A tyrosine sat on one strand of the target site, offering an aromatic ring among neighbours rich in asparagine. The target was an ImmA/IrrE family metallo-endopeptidase from Lactiplantibacillus plantarum, and the binder was an 89-residue miniprotein. All structures and binding effects described here came from computational prediction, not from laboratory measurement.

Target sequence: MNVQFNNLGSNIYGYNNNSHRIPMIVINNTIDERTQDGVCYHEIFHIRHHKGFNTQFFAINTTSFLSDDNETEANKFMLAMLKEEYGWSKQEDVLDFLDFFKLPHELASLI

Starting binder: SLTVRIEVEFSDGSRVTIDVPVDGPPVEREITVGGRPVPLRIEIRRKSDDDFTLEMRAEIGDDVFELPLAPVLADDINKLANAFLQALQ

A model of the two together, with the target as the first chain:
């Protein structure tokens, strides 16, 4: 698996190409490093579980996070991995958790 | 009519320049990446004043690398296209 970092502009966190030889992930290098960790987990899930979908965009400013079952699964995995990294407990404020990783508050419904 | 110029420099020092008309026919071109010929297709569509879509496809051997209908702001088209092309090397 090949992981690349580059400037993707202001609308895209990352994307993947899940070809049959060497899967590729491209992560936006203009976002916070903690957010990049989340993006990496999100794209890894697509590589592992969403074969046949070559490119899935993790969009920064979209309202469609929860309307796509594949994106919802990838976001749930991302949040589970970030909870472990953060040491999160259910008594903590969900929005503080999302703010620490600079992730959109729309994801709160998945925590 | 609007034309976007995409310029990329690869790690071997080679450079590629591609002029892509907005809302025109897709540009199909063979470029060289790492000494290999790579068929490339690029299409740019305008959705509104500030919102565009960028579609790119590159073939390297049997592998297909795609960026289908990516939502992009005008000022970000060149950046995203460059990131896609840089990832091929």
């Amino acid at each position: 698996m090949n992981v690349q970092f580059n400037n993707l502009g202001s609308n895209i966190y990352g994307y993947n190409n899940n070809s049959h030889r060497i899967p590729m992930i491209v992560i936006n290098n203009t976002i916070d490093e903690r957010t990049q960790d989340g993006v990496c987990y999100h794209e890894i899930f697509h590589i592992r579980h969403h074969k046949g979908f070559n490119t899935q965009f993790f969009a920064i400013n979209t309202t469609s996070f929860l309307s796509d079952d594949n994106e919802t699964e990838a976001n749930k995995f991302m949040l589970a991995m970030l909870k472990e990294e953060y040491g999160w407990s259910k008594q903590e404020d969900v929005l503080d958790f999302l703010d620490f990783f600079k992730l959109p508050h729309e994801l709160a419904s998945l925590i | 009519s609007l034309t976007v110029r995409i310029e990329v420099e690869f790690s071997d020092g080679s450079r590629v320049t591609i002029d892509v008309p907005v809302d025109g026919p897709p540009v199909e071109r063979e470029i060289t990446v790492g000494g290999r010929p790579v068929p490339l297709r690029i299409e740019i569509r305008r959705k509104s004043d500030d919102d565009f879509t960028l579609e790119m496809r590159a073939e390297i051997g049997d592998d297909v690398f795609e960026l289908p209908l990516a939502p992009v702001l005008a000022d970000d088209i060149n950046k995203l296209a460059n990131a896609f092309l840089q990832a091929l090397q």

The binder initially met the target with a strand, the segment following it, and a helix. The strand ran past the target's Asn17, Met24 and Tyr15, while the helix reached Met24, Asn6 and the loop from Asn7 to Ile12. Each round made substitutions in the template, meaning the best design so far, and was compared with it.

In round 1, introducing Phe84→Val/Ala87→Val greatly decreased the binder's predicted affinity. On the helix, Phe84 had grazed the target's Tyr15 and Ala87 had rested against its Met24. The variant could not be placed reliably, so its contacts were unknown. Valine branches close to the backbone and suits helices poorly, which may have mattered at either position.

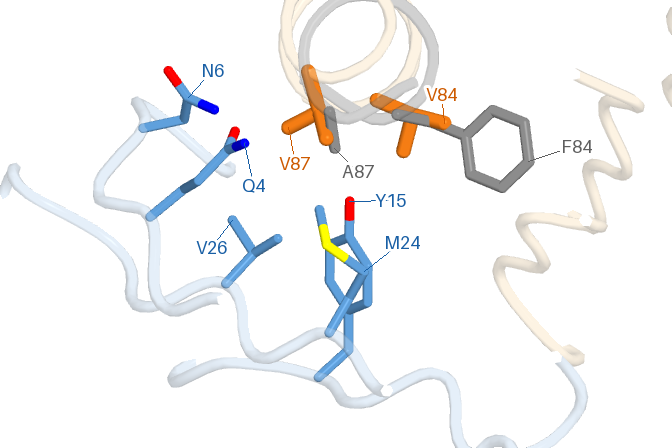
Ala87→Val and Phe84→Val near the target's Tyr15 and Met24, with old side chains gray, new ones orange and target residues blue. Throughout, dashed lines are the polar contacts of just the one model drawn; some don't hold up in repeat predictions, and the text doesn't count them.

In round 2, the complex bearing Leu67→Phe/Phe84→Tyr was predicted to be far looser than the template's. Leu67, on the binder's strand, had leaned on the target's Tyr15, which Phe84 also brushed. No dependable arrangement emerged. Both substitutions added bulk around the same ring, so crowding was a plausible cause.

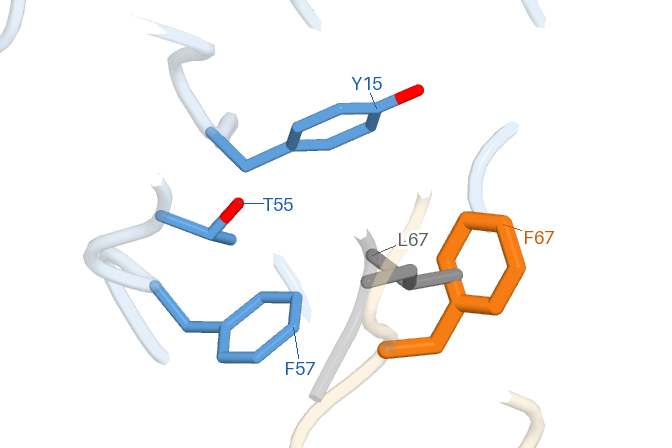
Leu67→Phe, laid onto the earlier pose, with the target's Tyr15, Thr55 and Phe57.

With Phe65→Leu/Leu73→Pro in round 3, the binder was modelled as holding the target much less firmly. The strand residue Phe65 had covered the target's Asn17 and Met24, while Leu73, in a loop, had skimmed its Ser10 and Asn11. The variant's position was uncertain. Leucine gave up a broad, flat face and proline constrained the backbone, and either could have been costly.

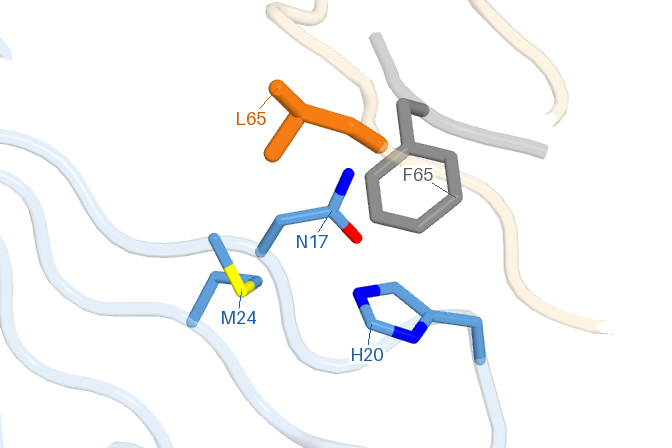
Phe65→Leu beside the target's Asn17, His20 and Met24.

Edited by Phe65→Tyr/Val72→Gln in round 4, the binder was expected to bind far less strongly. Phe65 had lain over the target's Asn17 and Met24, and Val72 had only just reached its Asn11. No trustworthy pose was found. A hydroxyl may have fitted poorly near the methionine, or losing valine, a good strand former, may have unsettled the binder.

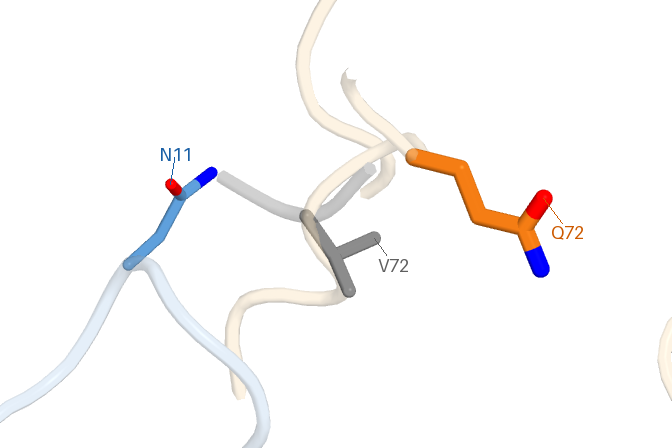
Val72→Gln, laid onto the earlier pose, near the target's Asn11.

In round 5, introducing Val64→His/Pro68→Met sharply lowered the computed affinity. Val64, on the strand, had made glancing contact with the target's Asn17 and Ser19, and the loop residue Pro68 had sat against its Thr55. Both replacements were larger, but with no reliable placement, the contacts could not explain the loss.

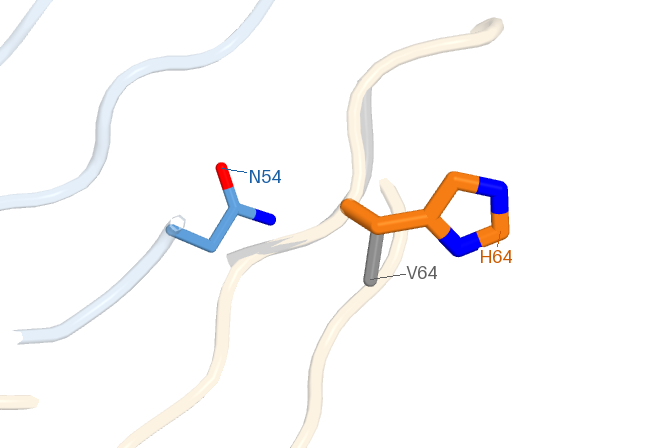
Val64→His, laid onto the earlier pose, near the target's Asn54.

The complex of round 6, bearing Glu66→Asp/Leu67→Val, was likewise predicted to be much looser, and its geometry was unresolved. Glu66 had hydrogen-bonded through its backbone to the target's Asn17 and Thr55. Aspartate retains those backbone groups but favors strands less, so it may have disturbed their alignment. Valine at 67 may also have been too short to reach the target's Tyr15.

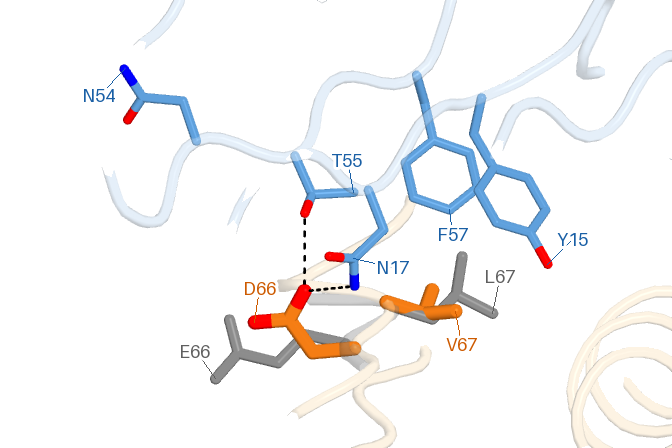
Glu66→Asp and Leu67→Val with the target's Tyr15, Asn17 and Thr55.

With Val64→Leu/Leu80→Ile in round 7, the binder's modelled hold was far weaker. Val64 had been peripheral, whereas Leu80, on the helix, had nestled against the target's Leu8 and Ile12. The variant found no convincing position. Both substitutions preserved hydrophobicity, which suggested that side-chain shape mattered at one or both sites.

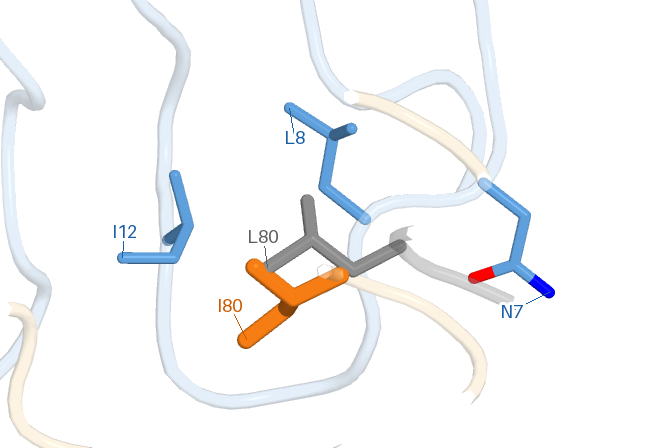
Leu80→Ile beside the target's Asn7, Leu8 and Ile12.

Edited by Pro68→Gly/Leu69→Ala in round 8, the binder was expected to bind more strongly. In this loop, Pro68 had pressed on the target's Thr55, and Leu69 had made no lasting contact. Afterwards Gly68 lightly touched the target's Thr55 and Phe57, and Ala69 grazed Phe57. Such faint contacts hardly explained the gain, but a smaller, more flexible loop may have let neighbouring residues settle. This pair was carried forward in the new template.

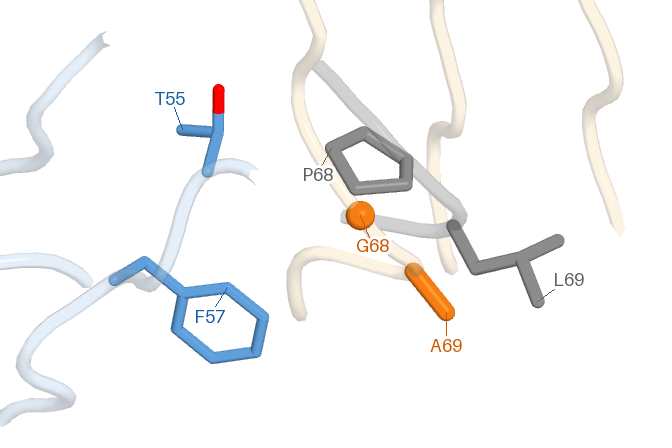
Pro68→Gly and Leu69→Ala near the target's Thr55 and Phe57.

In round 9, introducing Asp62→Asn/Ala83→Phe caused a large drop in predicted affinity. The loop residue Asp62 had lacked a steady partner, while Ala83, on the helix, had fitted against the target's Asn6. The variant could not be positioned with confidence. Where a methyl group already reached the target, a phenyl ring may have had no room.

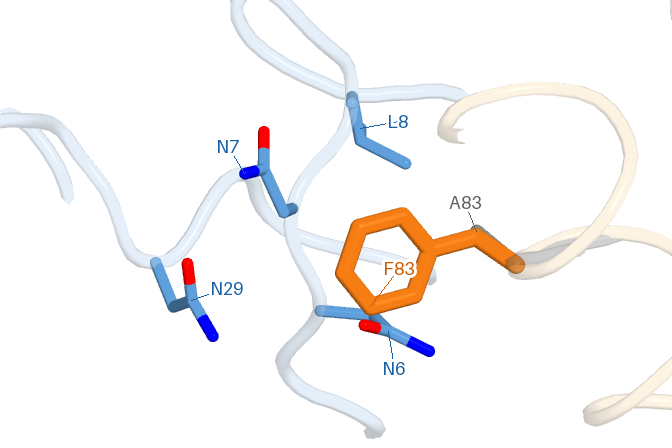
Ala83→Phe, laid onto the earlier pose, with the target's Asn6, Asn7 and Leu8.

In round 10, the complex bearing Ala69→Leu/Ala83→Ser was computed to be far looser, with no credible pose. Position 69, which had brushed the target's Phe57, regained its original leucine, undoing part of the earlier gain's design. Serine at 83 was small but polar, and less favorable to a helix than the alanine that had met the target's Asn6. Either change could have been responsible.

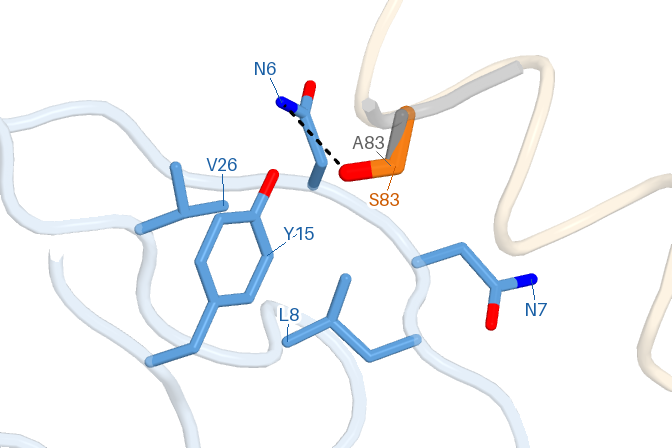
Ala83→Ser among the target's Asn6, Leu8 and Tyr15.

With Ala83→Gly/Phe84→Ile in round 11, the binder was predicted to hold the target much less firmly. In this template, Phe84 lay fully against the target's Tyr15, next to Ala83 on its Asn6. The variant's contacts could not be established. Removing a methyl group and an aromatic ring probably thinned this surface, and glycine may have loosened the helix too.

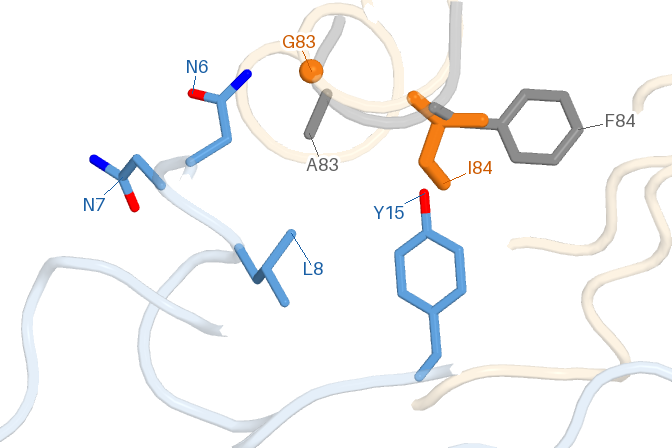
Ala83→Gly and Phe84→Ile, laid onto the earlier pose, near the target's Asn6 and Tyr15.

Edited by Ala83→Leu/Ala87→Val in round 12, the binder was expected to bind far more weakly, and no reliable complex formed in the model. The two alanines, one helical turn apart, had met the target's Asn6 and Met24. Enlarging them may have held the helix away. Larger, smaller and polar residues at 83 had now all accompanied losses, consistent with a close fit for alanine, although none was tested alone.

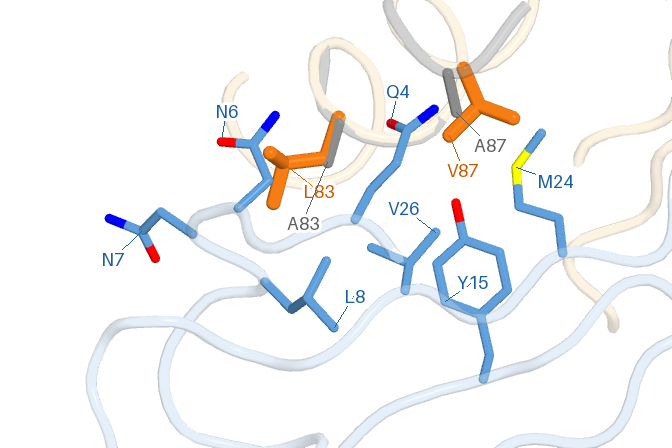
Ala83→Leu and Ala87→Val, laid onto the earlier pose, near the target's Asn6 and Met24.

In round 13, introducing Ala70→Ser/Leu80→Met greatly reduced the modelled affinity and left the pose in doubt. Ala70, on a short binder strand, had lain against the target's Phe57, and Leu80 against its Leu8 and Ile12. Serine brought polarity to a nonpolar contact, while methionine, like isoleucine earlier, may have matched the surface less well than leucine.

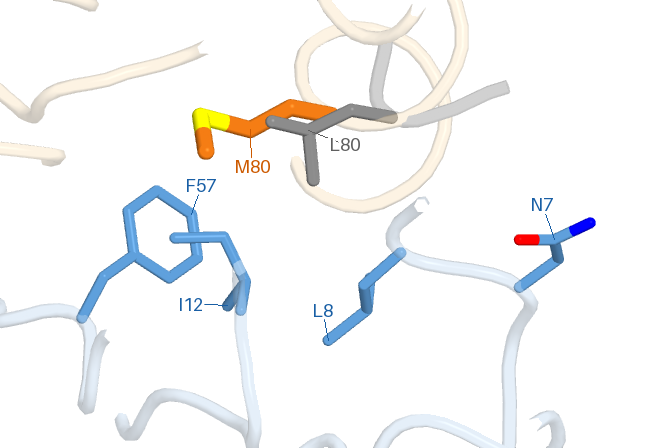
Leu80→Met with the target's Leu8, Ile12 and Phe57.

In round 14, the complex bearing Phe65→Tyr/Ala87→Val was predicted to be much looser than the template's, and the binder shifted. Phe65 had covered the target's Asn17 and Met24, but Tyr65 lay against its His20 instead. Val87 still touched Met24, as alanine had. Since both positions had bordered that methionine, their added bulk may have displaced the ring.

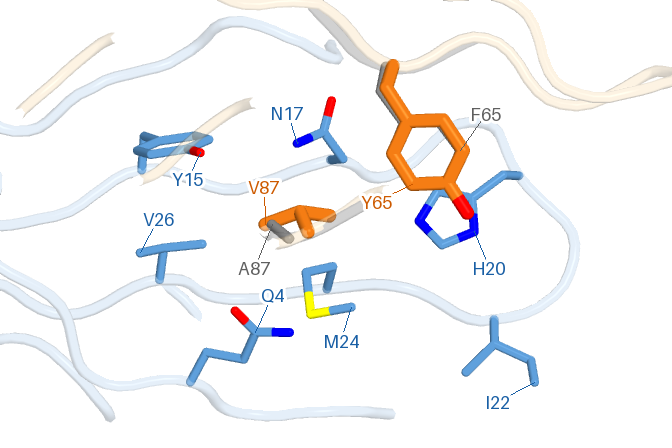
Phe65→Tyr and Ala87→Val with the target's Asn17, His20 and Met24.

With Pro39→Arg/Ser48→Ala in round 15, the binder was modelled as holding the target more firmly. Neither strand position made steady contact with the target, before or after. Elsewhere, the binder's Gln86 gained a hydrogen bond to the target's Asn6. The benefit therefore seemed indirect: replacing proline restores a backbone hydrogen-bond donor and may have steadied the fold, though the two substitutions were not separated. Both were kept in the template.

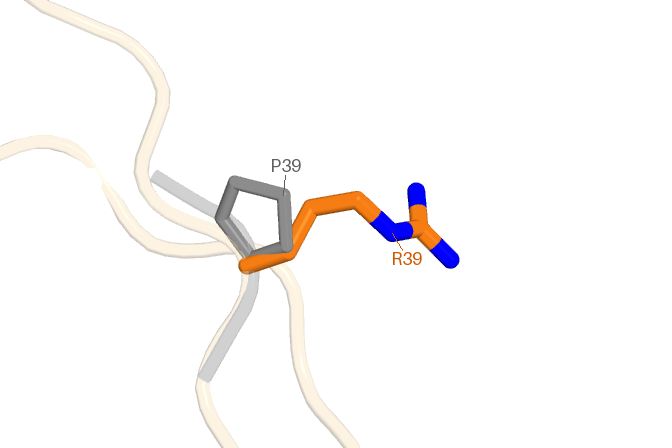
Pro39→Arg, with no target residue close enough to be drawn.

Edited by Asp76→Asn/Phe84→Ile in round 16, the binder was expected to bind far less strongly, and it adopted a different pose. Asp76, on the helix, had touched the target's Gly9 and hydrogen-bonded to both the backbone and side chain of its Ser10. Asn76 instead bonded to the backbone of the target's Ser19 and lay against Ser19 and Phe53. Ile84 merely brushed the target's Phe57, whereas Phe84 had met its Tyr15. Losing a charged hydrogen-bond acceptor, the aromatic ring, or both probably released the helix from its site.

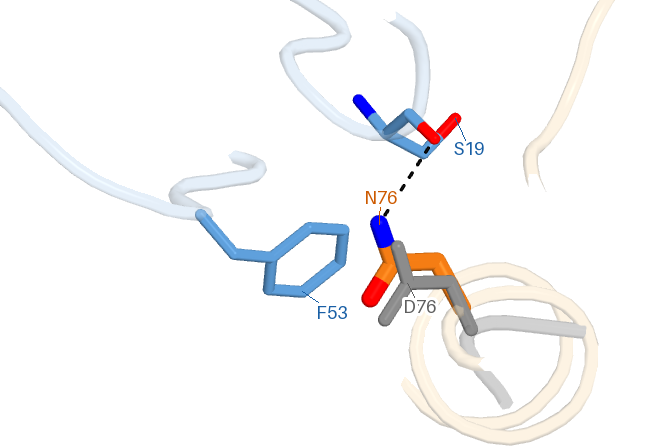
Asp76→Asn, with the old binder laid onto the new pose, near the target's Ser19 and Phe53.

The best design overall came from round 15 and carried Pro39→Arg/Ser48→Ala/Pro68→Gly/Leu69→Ala. It was predicted to bind far better than the starting binder, with a confidently modelled interface.

Final binder: SLTVRIEVEFSDGSRVTIDVPVDGPPVEREITVGGRPVRLRIEIRRKADDDFTLEMRAEIGDDVFELGAAPVLADDINKLANAFLQALQ

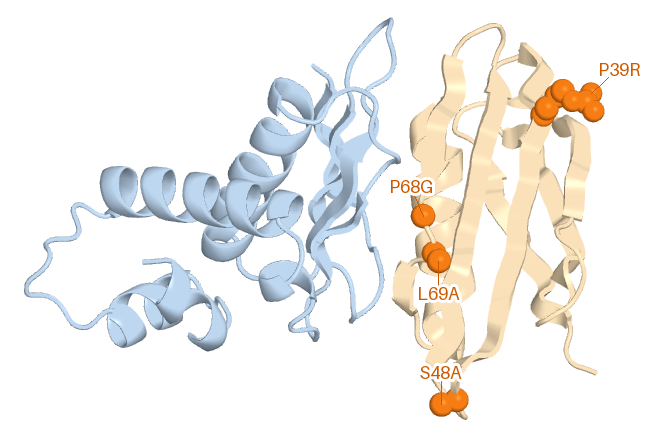
The final complex, with the target pale blue, the binder pale orange and side chains that differ from the start as orange spheres.

Because substitutions came in pairs, the preferences at single positions remained inferences. Along the binder's strand, the predictions favored Phe65 over the target's Asn17 and Met24, Leu67 against its Tyr15, and the backbone of Glu66 bonded to its Asn17 and Thr55. An acidic Asp63 formed a salt bridge with the target's Arg21. Beyond the strand, they favored small residues at 68 and 69, followed by nonpolar Ala70 and Pro71 against the target's Phe57.

On the helix, the predictions favored Asp76 to accept hydrogen bonds from the target's Ser10, Leu80 for its Leu8 and Ile12, and Phe84 for its Tyr15. Alanines at 83 and 87 suited the close approach to the target's Asn6 and Met24, with Gln86 supplying a polar partner for Asn6. The changes to avoid were added bulk at those alanines, hydroxyls on the contacting phenylalanines, and even conservative swaps among the main contacts. Predicted gains came from the connecting loop and from positions away from the interface, with those contacts left in place.